Fitting a nanobody to an anti-sigma factor antagonist

A glycine is the lone loop residue in an otherwise helical site on this target, an anti-sigma factor antagonist from Planctomycetota. All the structures and changes in binding described here come from computation, not experiment.

Target: MKIETQQVGTVEVFKPIGTLVEDDATTFAQKLKRRLSSSSARVVLDLHEVPYVDSTAIEALLDAAEQMEQRTSRLRLVSVAPTVREVLELTGLSKRMQFFEQVQDAVRSFL

Starting nanobody: QVQLQESGGGLVQPGGSLRLSCAASGTGFHNIFMGWYRQAPGKERELVASIFGNRLANYAESVEGRFTISRDNVKNTLYLQMNSLKPEDTAMYYCRDILRGSWGQGTQVTVSS

Modelled complex:
């Protein structure tokens, strides 16, 4: 599983590459949890290169959403594919997240 | 192959209650992402409620507070408890395995004064 990271000011852009299924979804879940472990973490999840997610990836996103809510915040997602977006809407997770078309907009949301 | 069979529909007066059931059958499965949809005459099929595992239920705004989705994993059955029914709830109700895209045949709910 390839995950690219980029620092933009105080914000970390977390960009998984490829389908989030099975072992890759488990790796994604573990690494996302680690990136969000600090209460001061500013993370943007760039899903531009993620065409599909399985139930393990959905659970990881739910866990992340719950963690951000404990901090009175919401997870920032960028460039979510239509098929992934539909699943997030059907689960109700979309109501607990912020969606952006571009990384710059998501980074700006922390200001 | 997952087969879905809805039951529990019928005619009820406004303010009444119904409980829909969806029995899932087929080769070994845990239908982690299930939902109820409805289609009223002349309208598109719309999501009414969904449940992901035993953790996350989601409801259409029009039914929130009145309907409750639940599941029994031992019986492989999905439920929709519908309280305070309104004429606007009249529709064919469908069970769906959302990740597999499977649909049941539907059960009619008619709310009529």
């Amino acid at each position: 599983m390839k995950i690219e990271t980029q620092q933009v000011g105080t914000v970390e852009v977390f960009k998984p590459i490829g389908t989030l299924v099975e072992d890759d979804a488990t790796t994604f879940a573990q690494k996302l949890k680690r990136r969000l472990s600090s209460s001061s973490a500013r993370v943007v999840l760039d899903l531009h290169e993620v065409p599909y997610v399985d139930s393990t990836a959905i659970e990881a996103l739910l866990d992340a959403a719950e963690q951000m809510e404990q901090r009175t915040s919401r997870l920032r997602l960028v460039s979510v594919a239509p098929t992934v977006r539909e699943v997030l809407e059907l689960t109700g997770l979309s109501k607990r997240m912020q969606f952006f078309e571009q990384v710059q907009d998501a980074v700006r949301s922390f200001l | 192959q997952v087969q879905l069979q809805e039951s529990g529909g019928g005619l009820v007066q406004p303010g009444g209650s119904l409980r829909l059931s969806c029995a899932a059958s087929g080769t070994g499965f845990h239908n982690i992402f299930m939902g109820w949809y409805r289609q009223a005459p002349g309208k598109e099929r719309e999501l009414v409620a969904s449940i992901f595992g035993n953790r996350l239920a989601n409801y259409a705004e029009s039914v929130e507070g009145r309907f409750t989705i639940s599941r029994d994993n031992v019986k492989n059955t999905l439920y929709l408890q519908m309280n305070s029914l309104k004429p606007e709830d009249t529709a064919m109700y469908y069970c769906r395995d959302i990740l597999r895209g499977s649909w049941g045949q539907g059960t009619q709910v008619t709310v009529s004064s």

Numbering runs sequentially along each chain, without an antibody scheme. Every edit is made in the nanobody, and each variant is compared with the baseline, the best design so far.

1. What does Leu56Ser do in CDR2, where the leucine rests against the target's Leu62, Thr91 and Leu93? Result: Predicted binding is weaker, and the variant has no reliable pose. Serine is probably too small and polar to cover this largely nonpolar patch.

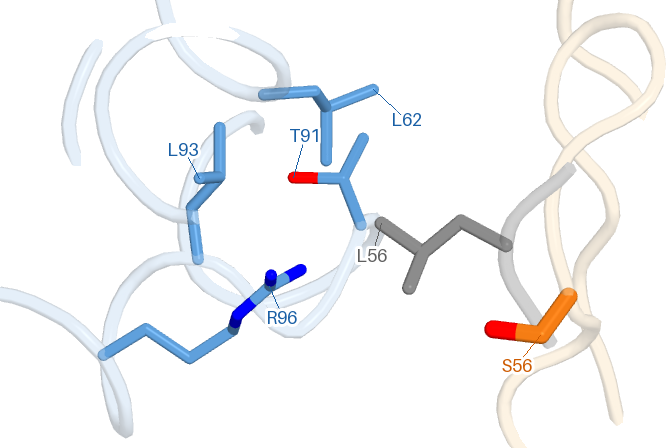
Leu56Ser beside target Leu62, Thr91 and Leu93, with the old side chain gray, the new one orange and target residues blue. Throughout, dashed lines are the polar contacts of just the one model drawn; a bond that most other predictions lack is treated as absent in the text.

2. How do Ser50Arg and Leu56Tyr fare together? In CDR2, Ser50 hydrogen-bonds to the backbone of target Leu90, and Leu56 covers the nearby nonpolar patch. Result: The modelled interface deteriorates sharply, leaving no dependable pose. Either larger side chain could crowd the site.

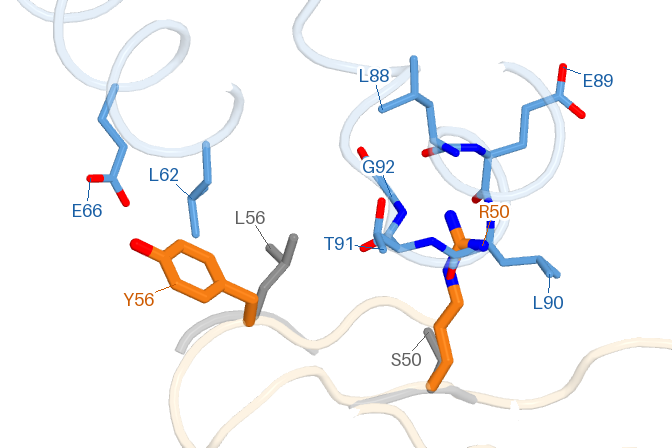
Ser50Arg and Leu56Tyr, overlaid on the baseline pose near target Leu62, Leu90 and Thr91.

3. What follows from Phe33Met in CDR1, where the ring lies against target Leu90 and Thr91? Result: The edit is predicted to diminish binding greatly, and the placement of the nanobody becomes uncertain. Methionine is also nonpolar, so its shape or flexibility may be the difficulty.

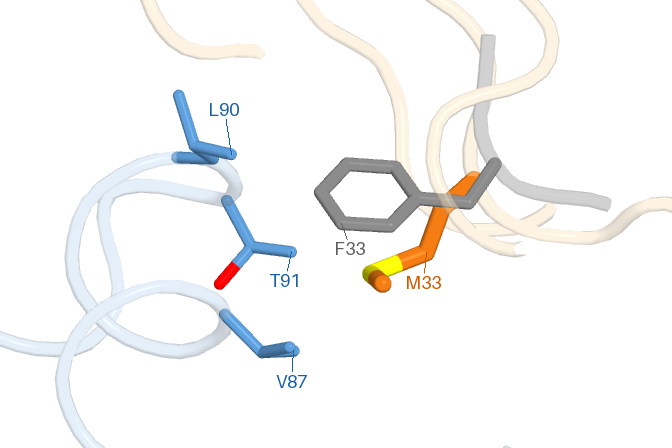
Phe33Met near target Val87, Leu90 and Thr91.

4. What does Gly53Arg do at a CDR2 position with no steady hold on the target? Result: Predicted binding is much stronger, and this variant becomes the baseline. Arg53 lies along target Glu59 and forms a salt bridge with it. The gain likely comes from reaching an acidic group that glycine cannot.

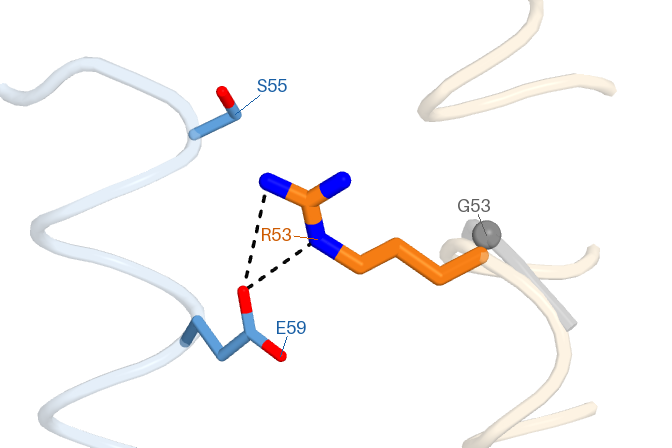
Gly53Arg with target Ser55 and Glu59.

5. How does CDR1 respond to Asn31Pro and Ile32Pro? Asn31 has no lasting target contact, while Ile32 touches target Ser55. Result: The modelled interface improves, and both edits carry forward. Pro32 still meets that serine and Pro31 stays clear, so contacts do not explain the gain. Proline restricts the backbone, and one or both may steady the loop.

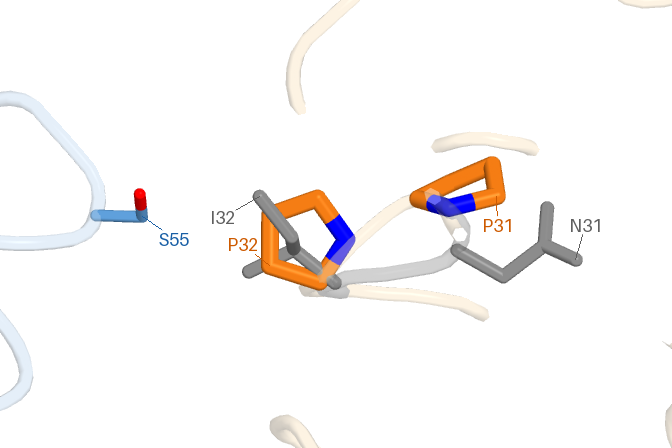
Asn31Pro and Ile32Pro near target Ser55.

6. What happens with Phe52Thr and Leu56His? In CDR2, Phe52 leans on target Ser55, Ile58 and Glu59, and Leu56 on target Leu62, Thr91 and Leu93. Result: Predicted binding is far weaker, with no trustworthy pose. Both replacements are more polar, so lost hydrophobic packing at either position is a plausible cause.

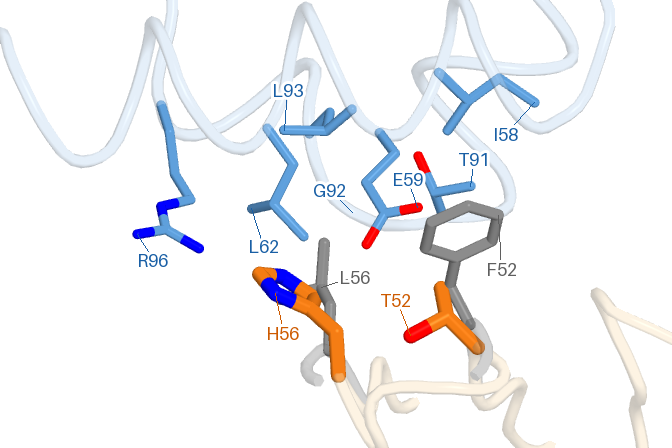
Phe52Thr and Leu56His, overlaid on the baseline pose near target Ile58, Glu59, Leu62 and Leu93.

7. What comes of Arg55Leu with Leu99Glu? Arg55 in CDR2 forms salt bridges with target Glu59, Asp63 and Glu66 and touches Leu62; Leu99 in CDR3 meets target Ser55 and Ile58. Result: The pair is predicted to diminish binding substantially. Leu55 touches target Glu59 and Leu62 but cannot form salt bridges, and Glu99 only grazes target Tyr52 and Ser55. Lost charge pairing and lost packing may both matter.

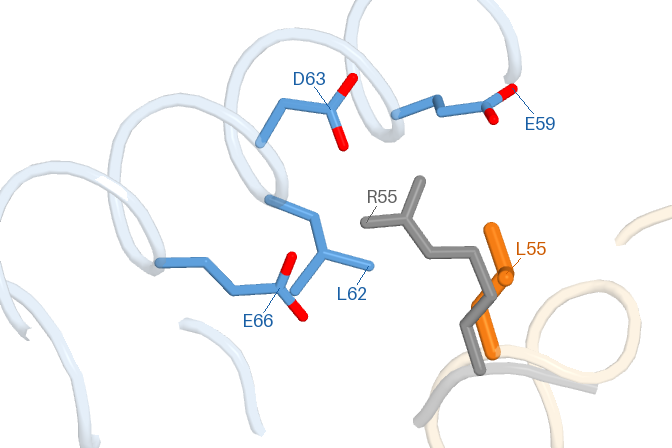
Arg55Leu with target Glu59, Leu62, Asp63 and Glu66.

8. What is the effect of Ser50His and Phe52Trp? The serine bonds to the backbone of target Leu90, and the phenylalanine sits against target Ser55, Ile58 and Glu59. Result: The modelled interface deteriorates severely, and no clear pose emerges. Both edits add bulk, which may not fit at one or both positions.

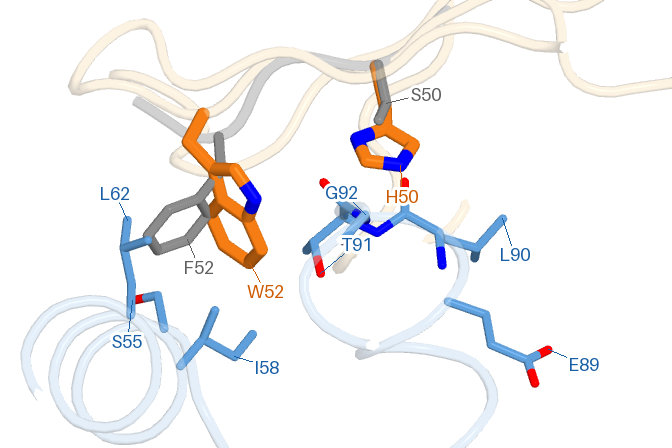
Ser50His and Phe52Trp, overlaid on the baseline pose near target Ser55, Ile58 and Leu90.

9. What does Phe52Asn do alone, replacing the ring beside target Ser55, Ile58 and Glu59? Result: Predicted binding is much weaker, and the nanobody cannot be placed with confidence. This single edit suggests that a small polar amide cannot replace the ring's broad nonpolar face.

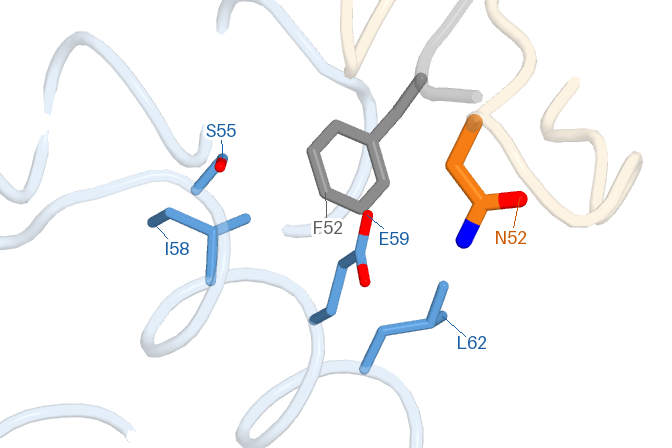
Phe52Asn near target Ser55, Ile58, Glu59 and Leu62.

10. How do Phe52Leu and Arg53Gly fare? Phe52 contacts target Ser55, Ile58 and Glu59, and Arg53 pairs with that glutamate. Result: The modelled interface deteriorates. Leu52 keeps target Ile58 and Glu59 but misses Ser55, and the salt bridge from position 53 disappears. Binder Phe33 and Leu99 both gain contact with target Val87. Undoing the helpful arginine could explain the decline, so the leucine's own effect is unclear.

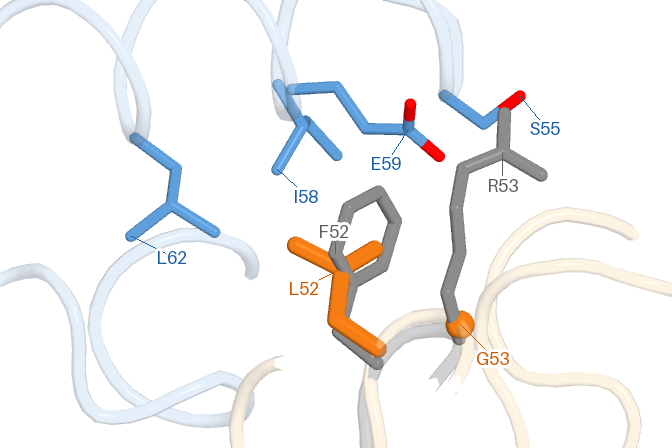
Phe52Leu and Arg53Gly with target Ser55, Ile58 and Glu59.

11. What about Phe33His with Phe52Leu? The first ring touches target Leu90 and Thr91, the second target Ser55, Ile58 and Glu59. Result: These edits are predicted to diminish binding heavily. His33 keeps both partners and binder Leu99 gains target Val87, but Leu52 holds only target Ile58. Reduced coverage at 52 or added polarity at 33 could be responsible.

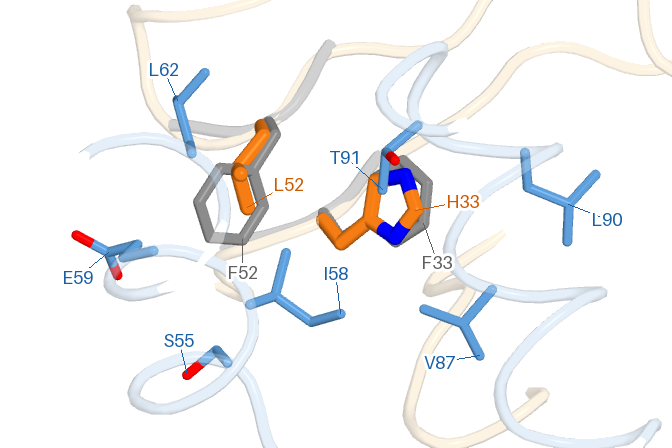
Phe33His and Phe52Leu near target Ile58, Leu90 and Thr91.

12. What do Pro32Gly and Tyr59Asn bring? Pro32 touches target Ser55, while Tyr59 in CDR2 just brushes target Lys95. Result: Predicted binding is far weaker. Gly32 loses the serine, which binder Arg53 now touches, and Asn59 remains marginal at the lysine. Glycine may loosen CDR1, though losing the tyrosine could also affect the nanobody's own structure.

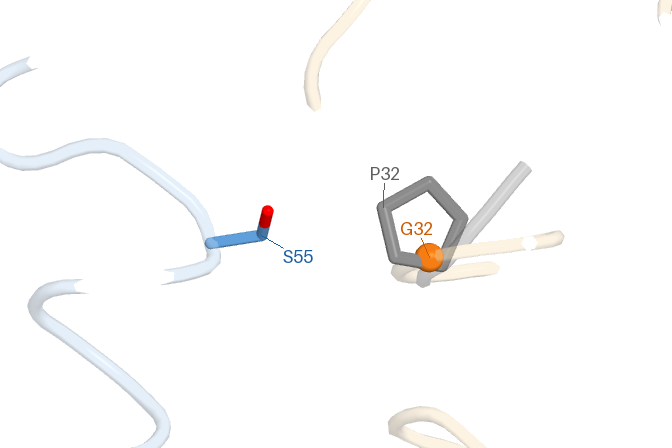
Pro32Gly beside target Ser55.

13. What follows from Phe33Leu and Arg100Gly? Phe33 lies against target Leu90 and Thr91, and Arg100 in CDR3 has no steady partner on the target. Result: The pair is predicted to boost binding, and both edits join the baseline. Leu33 retains only target Thr91, Gly100 makes no steady contact, and binder Leu99 gains target Val87. Either edit might help Leu99 settle. Position 33 apparently needs no aromatic ring, although methionine fared poorly there.

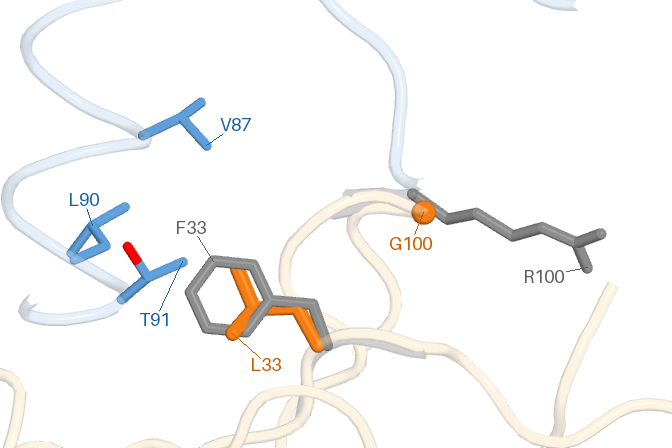
Phe33Leu and Arg100Gly, with target Val87, Leu90 and Thr91.

14. How do Asn58Gly and Leu99Gln fare? Asn58 in CDR2 hydrogen-bonds to target Lys95 and the backbones of Glu89 and Leu90, and touches Thr91 and the loop residue Gly92. Leu99 meets target Ser55, Ile58 and Val87. Result: The modelled interface deteriorates markedly. Gly58 has no steady contact, and Gln99 only skims target Tyr52, Val53, Ile58 and Val87. The lost hydrogen bonds and looser packing could each contribute.

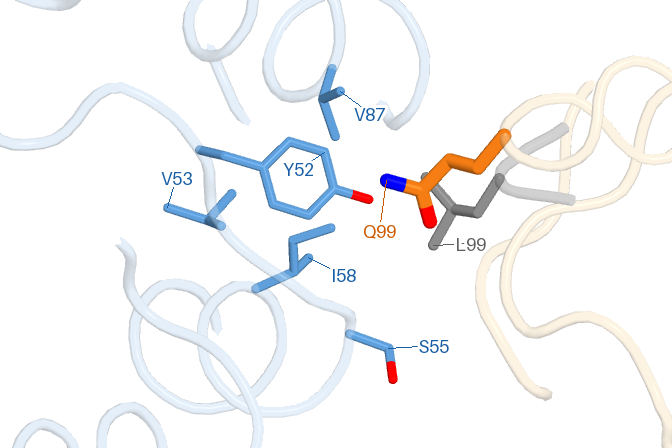
Leu99Gln near target Tyr52, Val53, Ile58 and Val87.

15. What happens with Pro32Ala and Arg55Ile? The proline touches target Ser55; the arginine bridges to target Glu59, Asp63 and Glu66 and lies over Leu62. Result: Predicted binding is weaker. Ala32 hardly reaches the serine, and Ile55 keeps only target Leu62. Binder Phe52 also loses a contact it had acquired with that leucine, and Arg53 no longer lies along target Glu59. The missing salt bridges are a likely factor, though neither edit is isolated.

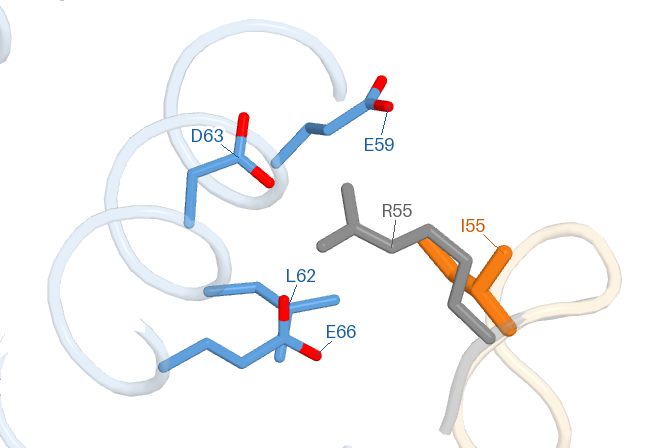
Arg55Ile with target Glu59, Leu62, Asp63 and Glu66.

16. What is the effect of Phe52Met with Ala57Asp? In CDR2, Phe52 spans target Ser55, Ile58, Glu59 and Leu62, while Ala57 makes no steady contact. Result: Together they are predicted to diminish binding greatly. Met52 reaches only target Ile58 and Glu59, and Asp57 grazes target Thr91. Methionine may cover too little, or the added negative charge may suit this acidic site poorly.

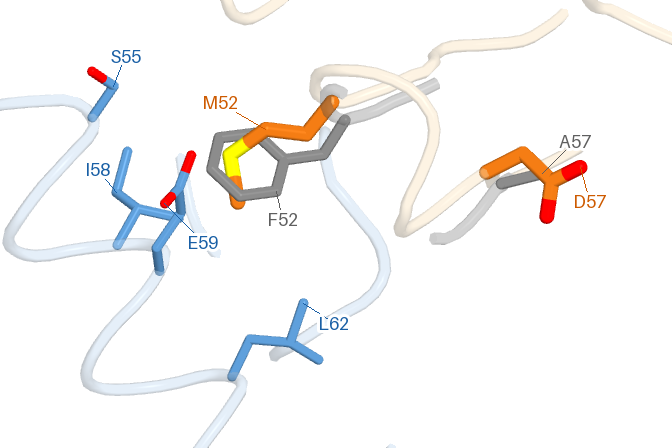
Phe52Met and Ala57Asp, with target Ser55, Ile58, Glu59 and Leu62.

17. What does Leu56Lys do where the leucine meets target Leu62, Thr91 and Leu93? Result: Predicted binding is much weaker, and the pose shifts. Lys56 keeps target Leu62 and forms salt bridges with Asp63 and Glu66, but leaves Thr91 and Leu93. Binder Ser50 moves its backbone hydrogen bond from target Leu90 to Thr91. In the framework, Tyr37 now touches target Leu90 and bonds to its backbone, while Leu47 loses it. Binder Phe52 leaves target Ser55. The new salt bridges apparently cannot repay the disrupted packing.

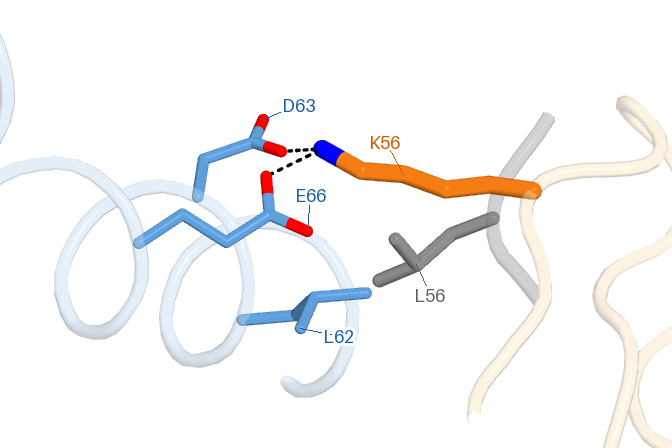
Lys56 and the overlaid Leu56 it replaces, with target Leu62, Asp63 and Glu66.

18. How does Asn58Tyr fare, replacing the amide that bonds to target Lys95 and the backbones of Glu89 and Leu90? Result: The modelled interface deteriorates. Tyr58 rests against target Gly92 and Lys95 without those hydrogen bonds, and binder Arg53 loses its packing with target Glu59. A compact amide seems to match the exposed backbone better than a bulky ring.

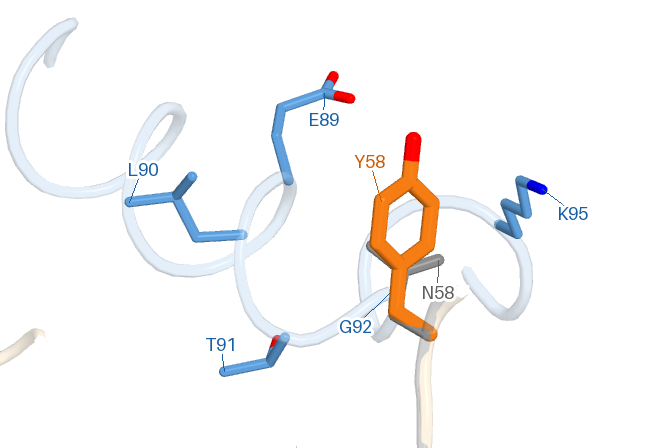
Asn58Tyr with target Glu89, Leu90, Gly92 and Lys95.

19. What comes of Arg55Glu and Leu99Gly? Arg55 pairs with target Glu59, Asp63 and Glu66, and Leu99 contacts target Ser55, Ile58 and Val87. Result: Predicted binding is far weaker, with no credible pose. Glutamate would likely be repelled by the acidic cluster, and glycine has no side chain to pack, so either may be responsible.

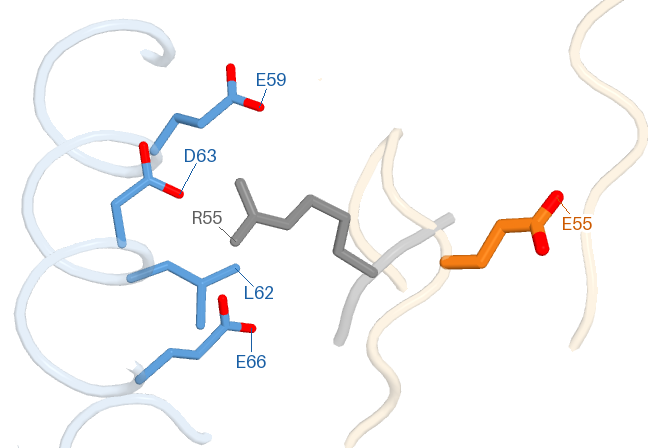
Arg55Glu, overlaid on the baseline pose near target Glu59, Asp63 and Glu66.

The best design is variant 13, which carries Asn31Pro, Ile32Pro, Phe33Leu, Gly53Arg and Arg100Gly. Its predicted binding is much stronger than that of the starting nanobody, and its interface is modelled with confidence.

Final nanobody: QVQLQESGGGLVQPGGSLRLSCAASGTGFHPPLMGWYRQAPGKERELVASIFRNRLANYAESVEGRFTISRDNVKNTLYLQMNSLKPEDTAMYYCRDILGGSWGQGTQVTVSS

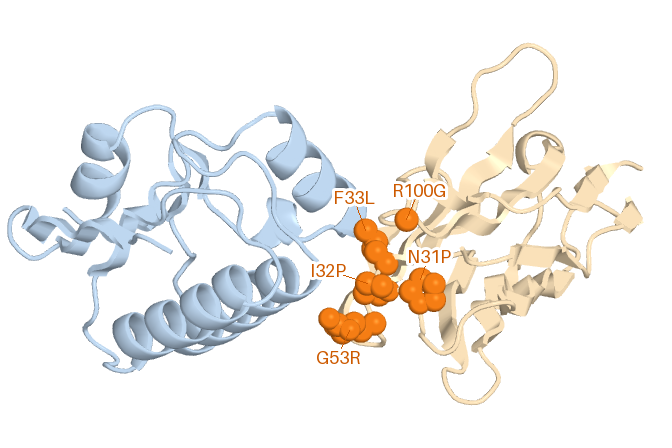
The final complex, with the target pale blue, the nanobody pale orange and side chains that differ from the start as orange spheres.

What does this target want from a binder? The predictions favor an interface carried mainly by CDR2, with positive charge beside nonpolar packing. Binder Arg53 pairs with target Glu59 and, in the final model, hydrogen-bonds to Ser55, while binder Arg55 engages target Glu59, Asp63 and Glu66. Phenylalanine at 52 covers the helix around target Ile58, and leucine at 56 covers target Leu62, Thr91 and Leu93. Compact polar residues, Ser50 and Asn58, supply hydrogen bonds to the target backbone at Glu89 and Leu90. The preferred design also has prolines at 31 and 32, leucines at 33, 47 and 99, and glycine at 100, though none of these was tested alone.

The single edits argue against serine or lysine at 56, asparagine at 52, methionine at 33 and tyrosine at 58. Less directly, the paired edits discourage bulk at 50, any other replacement tried at 52, losing the positive charge at 55, and polar residues or glycine at 99. In these models, a salt bridge helps when it adds to the existing packing, but not when it displaces it.